The target, an RloB family protein from Ligilactobacillus ruminis: MSRKSRNKPLSKVITIYCEGESEVAYFKMLGRKYRKLKTIHTDKVKVKSLDANGISILEEAYRQESNKGKKSEEVYVAFDRDDMRDDEVARCVKYANMRGYKILFSSISFEIWILLHFEEVGRQYTNEQLTKKLSGEKYFGTNYAKFKGNSYDKFLYDKVTDAKKNGDKLLKCNANLISDNPYTNISSEIGNIFQTEIF

The starting design, an 85-residue minibinder: MDEYFKRMLEIAEKMAEASDDKVYDLDDALWDVLLEAAEEGAGSREVLEEIAKAMNDWGDDPSAETFREGGAKAVKVLKRILEEQ

Here is the predicted structure of the unmutated complex.
């Protein structure tokens, strides 16, 4: 084995740090979906769960990146608004900008993005309402609270085109990451993250 | 070099027989070892792409069953590669 026996590095290493296992499961599904369109020597998308939220998840992402031998070329941090105030969200945006990170952000929660796979969203939901709605037969057909963290492939793999369309429509109406609810910018970023224009 | 392929084979064998709630984690693990092998220069590009093609051959309609089939196809390819070494 020579010092040059390694394959050429992937063209781009992207890391997505996630607040919870639902986000991890979802972005891993997208990784499985879009790797089929590529050879193994193309872009690498890593998905990791961090047990933190808000500004703390951004700080932990920085710590993780600082301890890596091979730095990510792009860093995304996925987390929910939940009950944060606008000034708390603004601090997260400022911190992310300072580190050159991008935020994958959903108000009130990631489940807004999940719901967009099935239908347009034009009103606000509480987390309890989202959980109840997603449990319905038209959606997951089982207790969604117990489902969270399991694989989305069976339910969502073939619906990503719809989610992109519905998410882009919502984003046109509700474009303010800091103040709008419902909000999600995931639809606008998946093409860049996964290097695809086919959804 | 045989170490990466033996690790991939062990995972692929489990994947081929996995329950629905385990198969996706095993697929992710198999893919991670494949990428690690690629980064470390274990095996030729052609060999690694053959394994990737086998495990990703689940059509347009992913399911636990088609992922198990991908594992079985990867087992077949990996066994051949290990026998040729």
């Amino acid at each position: 084995m020579s010092r040059k026996s390694r394959n050429k590095p992937l063209s781009k290493v992207i890391t997505i740090y996630c607040e919870g296992e639902s986000e991890v499961a979802y972005f891993k599904m997208l990784g499985r979906k879009y790797r089929k369109l590529k050879t193994i020597h193309t872009d690498k998308v890593k998905v990791k769960s961090l047990d933190a939220n808000g500004i703390s998840i951004l700080e932990e992402a920085y710590r993780q990146e600082s301890n890596k031998g091979k730095k990510s070329e792009e860093v995304y941090v996925a987390f929910d608004r939940d009950d944060m105030r606008d000034d708390e969200v603004a601090r997260c945006v400022k911190y992310a900008n300072m580190r050159g990170y991008k935020i994958l952000f959903s108000s009130i929660s990631f489940e807004i993005w999940i719901l967009l796979h099935f239908e347009e969203v034009g009103r606000q939901y509480t987390n309890e309402q989202l959980t109840k709605k997603l449990s319905g037969e038209k959606y997951f057909g089982t207790n969604y609270a117990k489902f969270k963290g399991n694989s989305y492939d069976k339910f969502l793999y073939d619906k990503v085109t719809d989610a992109k369309k519905n998410g882009d429509k919502l984003l046109k109406c509700n474009a303010n990451l800091i103040s709008d609810n419902p909000y999600t910018n995931i639809s606008s970023e998946i093409g860049n993250i996964f290097q695809t224009e086919i959804f | 070099m045989d170490e990466y392929f033996k690790r991939m084979l062990e995972i692929a064998e489990k994947m081929a027989e996995a329950s629905d709630d385990k198969v996706y984690d095993l697929d992710d693990a198999l893919w991670d070892v494949l990428l690690e092998a690629a980064e470390e220069g274990a095996g030729s590009r052609e060999v690694l792409e053959e394994i990737a093609k086998a495990m990703n051959d689940w059509g347009d309609d992913p399911s636990a069953e088609t992922f198990r089939e991908g594992g079985a196809k990867a087992v077949k390819v990996l066994k051949r590669i290990l026998e040729e070494q």

The site is rich in positive charge. Target residues R32, R35 and K36 lie on a helix, followed by a loop carrying the hydrophobic I40 and a strand carrying K44, while S151, D153 and Y157 form a neighbouring patch. The binder faces them mainly with helices 2 and 3 and the loop that follows.

All structures and binding outcomes here come from computation, and none has been measured. Each mutant is made from, and compared with, the best design so far, called the parent.

## Positions 52 and 56

Q: What does A52K+N56D, in binder helix 3, do?

A: It is predicted to improve binding and becomes the parent. Binder A52 only grazes target I40, whereas the longer K52 rests against it and hydrogen-bonds to the backbone of target R35 and K38. Binder D56 turns a hydrogen bond with target R35 into a salt bridge. The pose shifts, so binder E49 bonds to the target's I40 backbone and binder L48 loses its packing there. Both replacements look chemically suitable, but their contributions cannot be separated here.

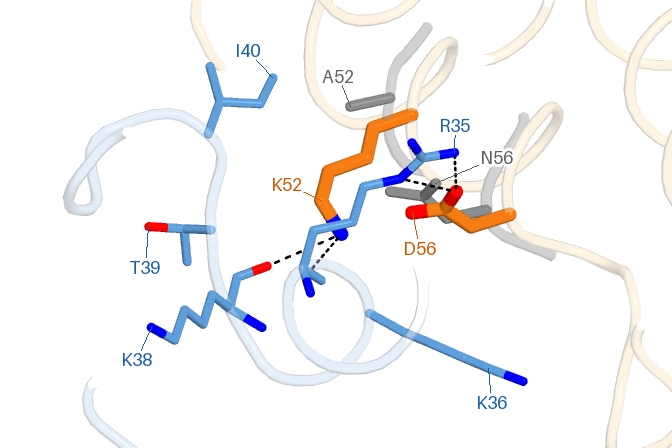
A52K+N56D near target R35, K38 and I40, with old side chains in gray, new ones in orange and target residues in blue. Here and below, any dashes link polar atoms that lie close in one sampled model; only those that persist from model to model count as bonds in the text.

## Position 52

Q: How does K52L, a hydrophobic replacement in helix 3, fare?

A: This mutant is predicted to bind far more weakly, so the parent stays. Leucine still lies against target I40, but has no amino group to donate hydrogen bonds to the backbone of target R35 and K38. Binder E49 also loses its backbone bond. Packing alone seems insufficient at this position.

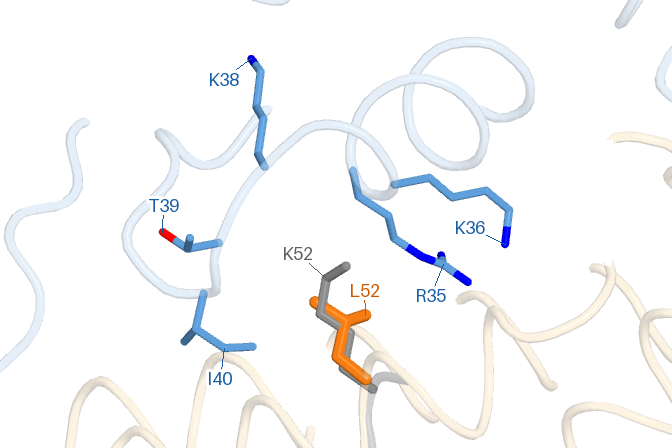
K52L beside target R35, K38 and I40.

## Positions 24 and 34

Q: What follows from Y24H+L34E, both in helix 2?

A: Predicted binding is about the same, and the parent is kept. Binder H24 retains tyrosine's contacts with target R32, S151 and D153, adding a hydrogen bond to S151. Binder E34 touches target I40 as leucine does, presumably through the carbons of its side chain.

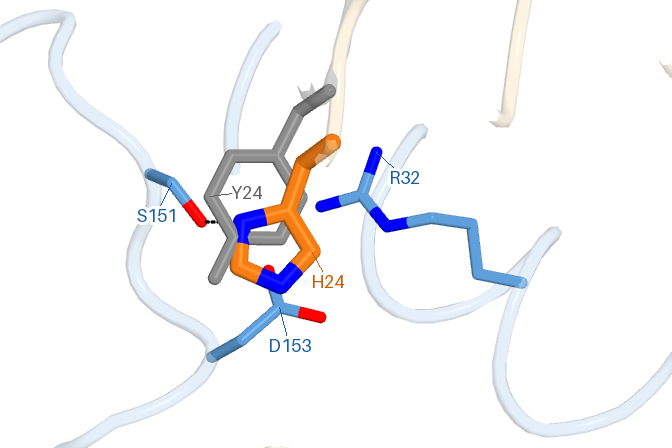
Y24H with target R32, S151 and D153.

## Positions 48, 52 and 56

Q: How does helix 3 respond to L48I+K52Y+D56E?

A: The mutant is a much poorer predicted binder and is set aside. Binder I48 gains packing against target I40, and binder E56 keeps the salt bridge to target R35. Binder Y52, however, lies against target L37 without lysine's backbone bonds, and binder E49 loses its hold on target T39 and I40. Given K52L, losing the lysine is the likeliest cause, though the other replacements may contribute.

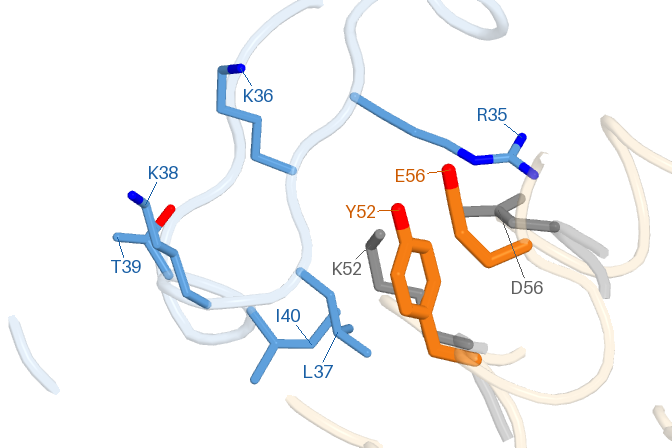
K52Y+D56E near target R35, L37, K38 and I40.

## Position 31

Q: What does W31F, a smaller aromatic ring in helix 2, change?

A: It is expected to leave affinity much as it is, and the parent stands. Binder W31 touches target R35 and I40, while phenylalanine keeps only the R35 contact. In this parent, the ring's reach to I40 appears dispensable.

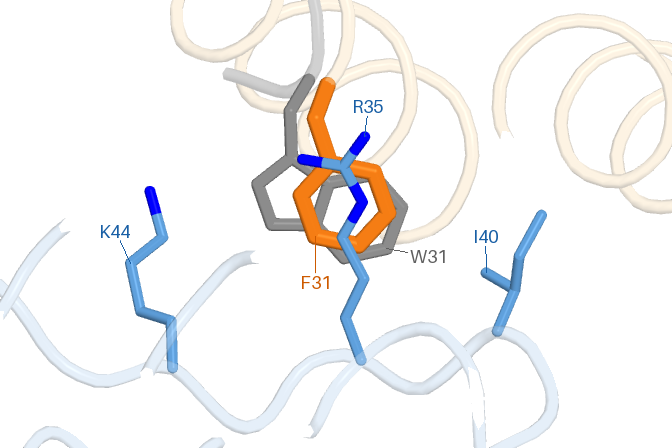
W31F with target R35, I40 and K44.

## Positions 24, 31 and 58

Q: And Y24A+W31F+W58L, spanning helix 2 and the loop after helix 3?

A: This combination is expected to reduce affinity greatly and is dropped. Binder Y24 covers target R32, S151 and D153, a patch alanine scarcely reaches. Binder W58 lies against target K36 and Y157, while leucine finds no lasting partner. The pose shifts, and binder P62 and F67 lose their packing. Since W31F alone is neutral, removing one or both of the other rings probably explains the result.

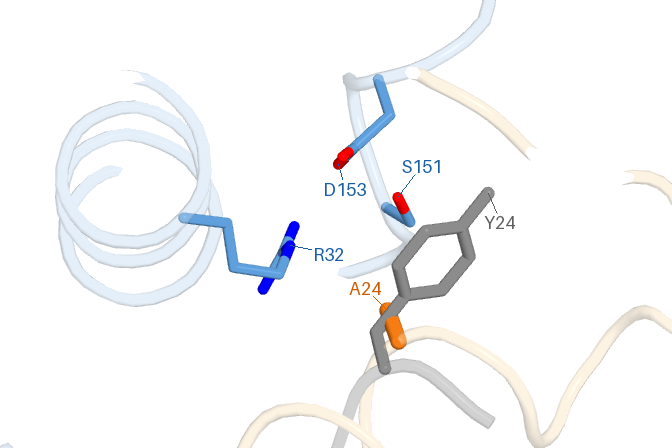
Y24A opposite target R32, S151 and D153.

## Position 28

Q: What happens when D28K reverses a charge in helix 2?

A: It is predicted to impair binding, so the aspartate stays. The salt bridge from binder D28 to target R32 gives way to simple packing between two positive side chains, a plausible source of repulsion. As the pose shifts, binder Y24 leaves target R32 and S151 for K154, and binder W58 loses target Y157.

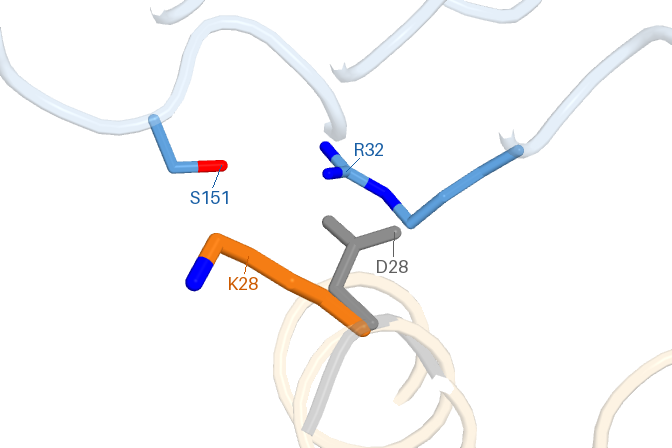
D28K near target R32 and S151, with the old binder laid onto the new pose.

## Position 32

Q: Does D32E, which lengthens an acid in helix 2, make a difference?

A: Predicted binding hardly changes, and the parent remains. Either acid forms a salt bridge with target K44, whose flexible side chain can probably accommodate both lengths.

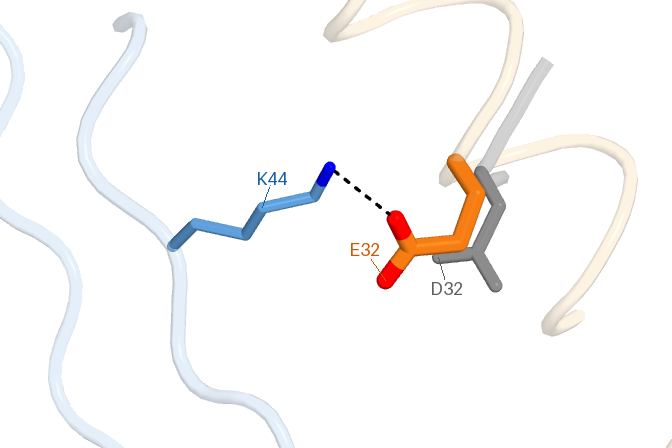
D32E beside target K44.

## Positions 24, 38 and 56

Q: What comes of Y24Q+A38S+D56P, across helices 2 and 3?

A: The mutant is predicted to bind more weakly and is not kept. Binder Q24 hydrogen-bonds to target R32, S151 and D153, which tyrosine packs against, and binder S38 adds a bond to target K44. But proline at binder position 56 cannot form the salt bridge to target R35. In the shifted pose, binder W58 and G59 also lose target K36. Proline may disturb the end of helix 3, although this mutant does not isolate its effect.

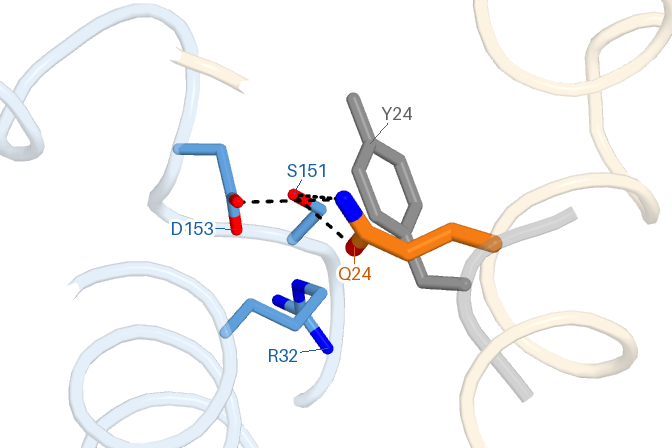
Y24Q with target R32, S151 and D153.

## Positions 27, 28 and 45

Q: What if D27N+D28N+R45N puts neutral amides in helices 2 and 3?

A: It is predicted to impair binding severely, and the parent stays. No reliable pose emerges, so the new contacts are unknown. In the parent, binder D27 and D28 form salt bridges with target R35 and R32 respectively, while binder R45 only brushes target T39 and H41. Neutralizing both acids at once may remove too much attraction to those arginines.

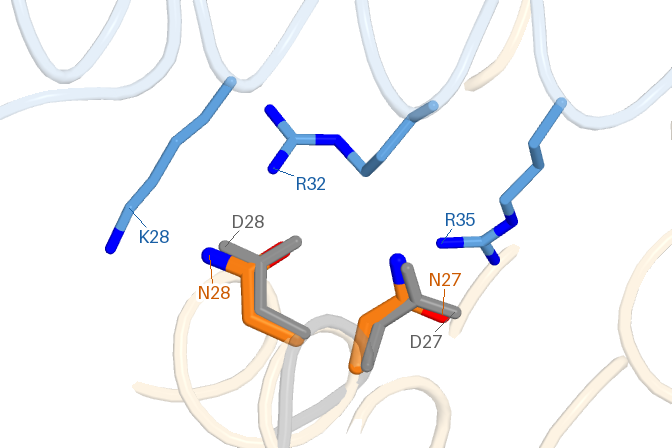
D27N+D28N near target K28, R32 and R35, with the mutant laid onto the parent's pose.

## Position 35

Q: How does L35Q, a polar replacement in helix 2, fare?

A: It is expected to enhance affinity greatly, and this mutant becomes the parent. Glutamine keeps leucine's packing against target K44 and adds hydrogen bonds to the backbone of target H41 and D43. An amide can both donate and accept such bonds, which probably suits this exposed loop. Elsewhere, binder W31 gains contact with target H41, binder E39 forms a salt bridge with target K44, and binder R45 bonds to target T39.

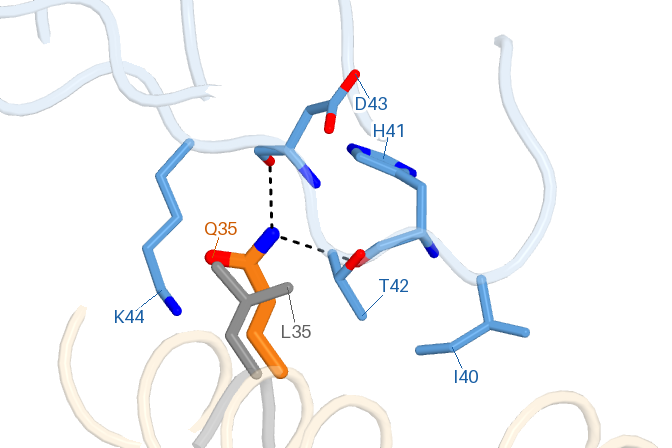
L35Q alongside target H41, D43 and K44.

## Positions 27, 39 and 55

Q: What is the effect of D27N+E39D+M55L, in helices 2 and 3?

A: The mutant is a better predicted binder and is carried forward. Binder N27 holds target R35 by a hydrogen bond in place of a salt bridge, and binder D28 now pairs with both target R32 and R35. Binder D39 keeps glutamate's contacts with target S11 and T42 but loses K44. Binder L55, like methionine, hardly meets target R35. New hydrogen bonds join binder D56 to target K36 and binder W58 to target Y157. The gain may come from these neighbouring adjustments, and no single replacement can take the credit.

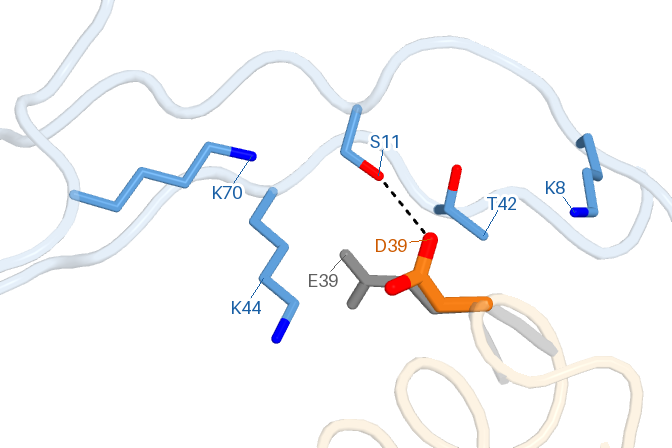
E39D among target S11, T42 and K44.

## Position 39

Q: What does D39H do in helix 2?

A: It is expected to reduce affinity, so the parent is retained. Histidine touches target S11 but lacks aspartate's hydrogen bond to it and its packing against target T42. Binder W31 and Q35 also trade contacts with target H41 for T42. The lost bond, the lost negative charge or this rearrangement could be responsible.

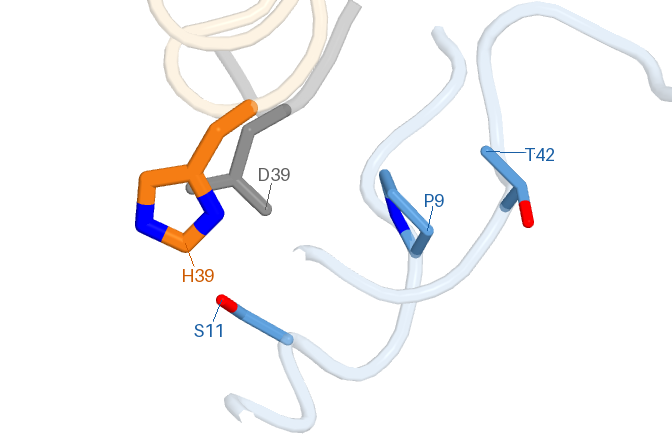
D39H near target P9, S11 and T42.

## Position 52 revisited

Q: How does K52L behave in the present parent?

A: It is again predicted to bind far more weakly, and lysine stays. The bonds to the backbone of target R35 and K38 vanish, and leucine only skims target I40. Binder Q35 also loses its bonds to target H41 and D43, suggesting that binder K52 helps seat this whole target loop.

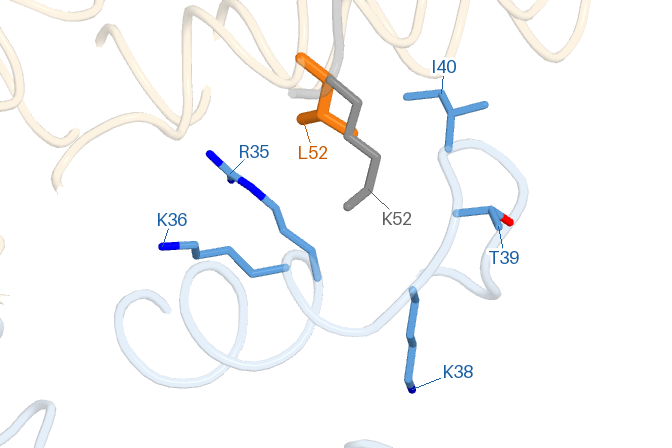
K52L with target R35, K38, T39 and I40.

## Position 28 revisited

Q: What about D28E, the same charge on a longer side chain in helix 2?

A: The mutant is a poorer predicted binder and is not adopted. Glutamate keeps the salt bridges to target R32 and R35 and adds contact with target K28, but binder Y24 loses its packing against target R32. The contacts explain this only partly; the extra length may disturb the fit around that arginine.

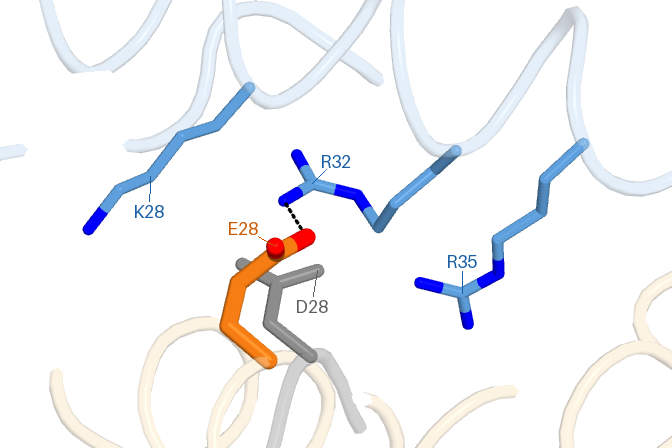
D28E beside target K28, R32 and R35.

## What the target wants

The best design carries D27N+L35Q+E39D+A52K+M55L+N56D. It is predicted to bind far more tightly than the start, with a confidently modelled interface.

Its sequence: MDEYFKRMLEIAEKMAEASDDKVYDLNDALWDVLQEAADEGAGSREVLEEIKKALDDWGDDPSAETFREGGAKAVKVLKRILEEQ

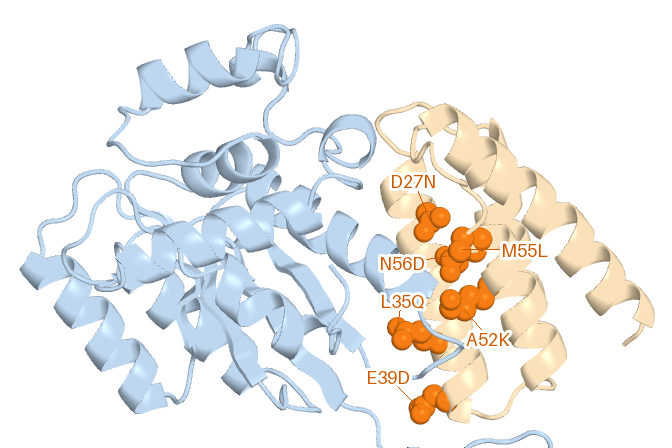
The final complex, with the target in pale blue, the binder in pale orange and side chains that differ from the start as orange spheres.

Above all, the predictions favor long polar side chains that hydrogen-bond to the target's backbone between R35 and D43: lysine at binder position 52 and glutamine at 35, supported by binder E49. Binder W31, L34 and A38 pack around target I40, with phenylalanine tolerated at 31.

Facing target R32 and R35, they favor aspartate at binder position 28, accompanied in the best design by D56 and N27. Aspartate is also preferred to histidine at binder position 39, beside target S11. Aromatic rings at binder positions 24 and 58 appear to suit the surface formed by target R32, K36, D153 and Y157.

The predictions argue against leucine at binder positions 35 or 52, and against lysine or glutamate at 28. With less certainty, because these replacements come in combinations, they also discourage tyrosine at 52, proline at 56, neutralizing 27 and 28 together, and removing the rings at 24 and 58.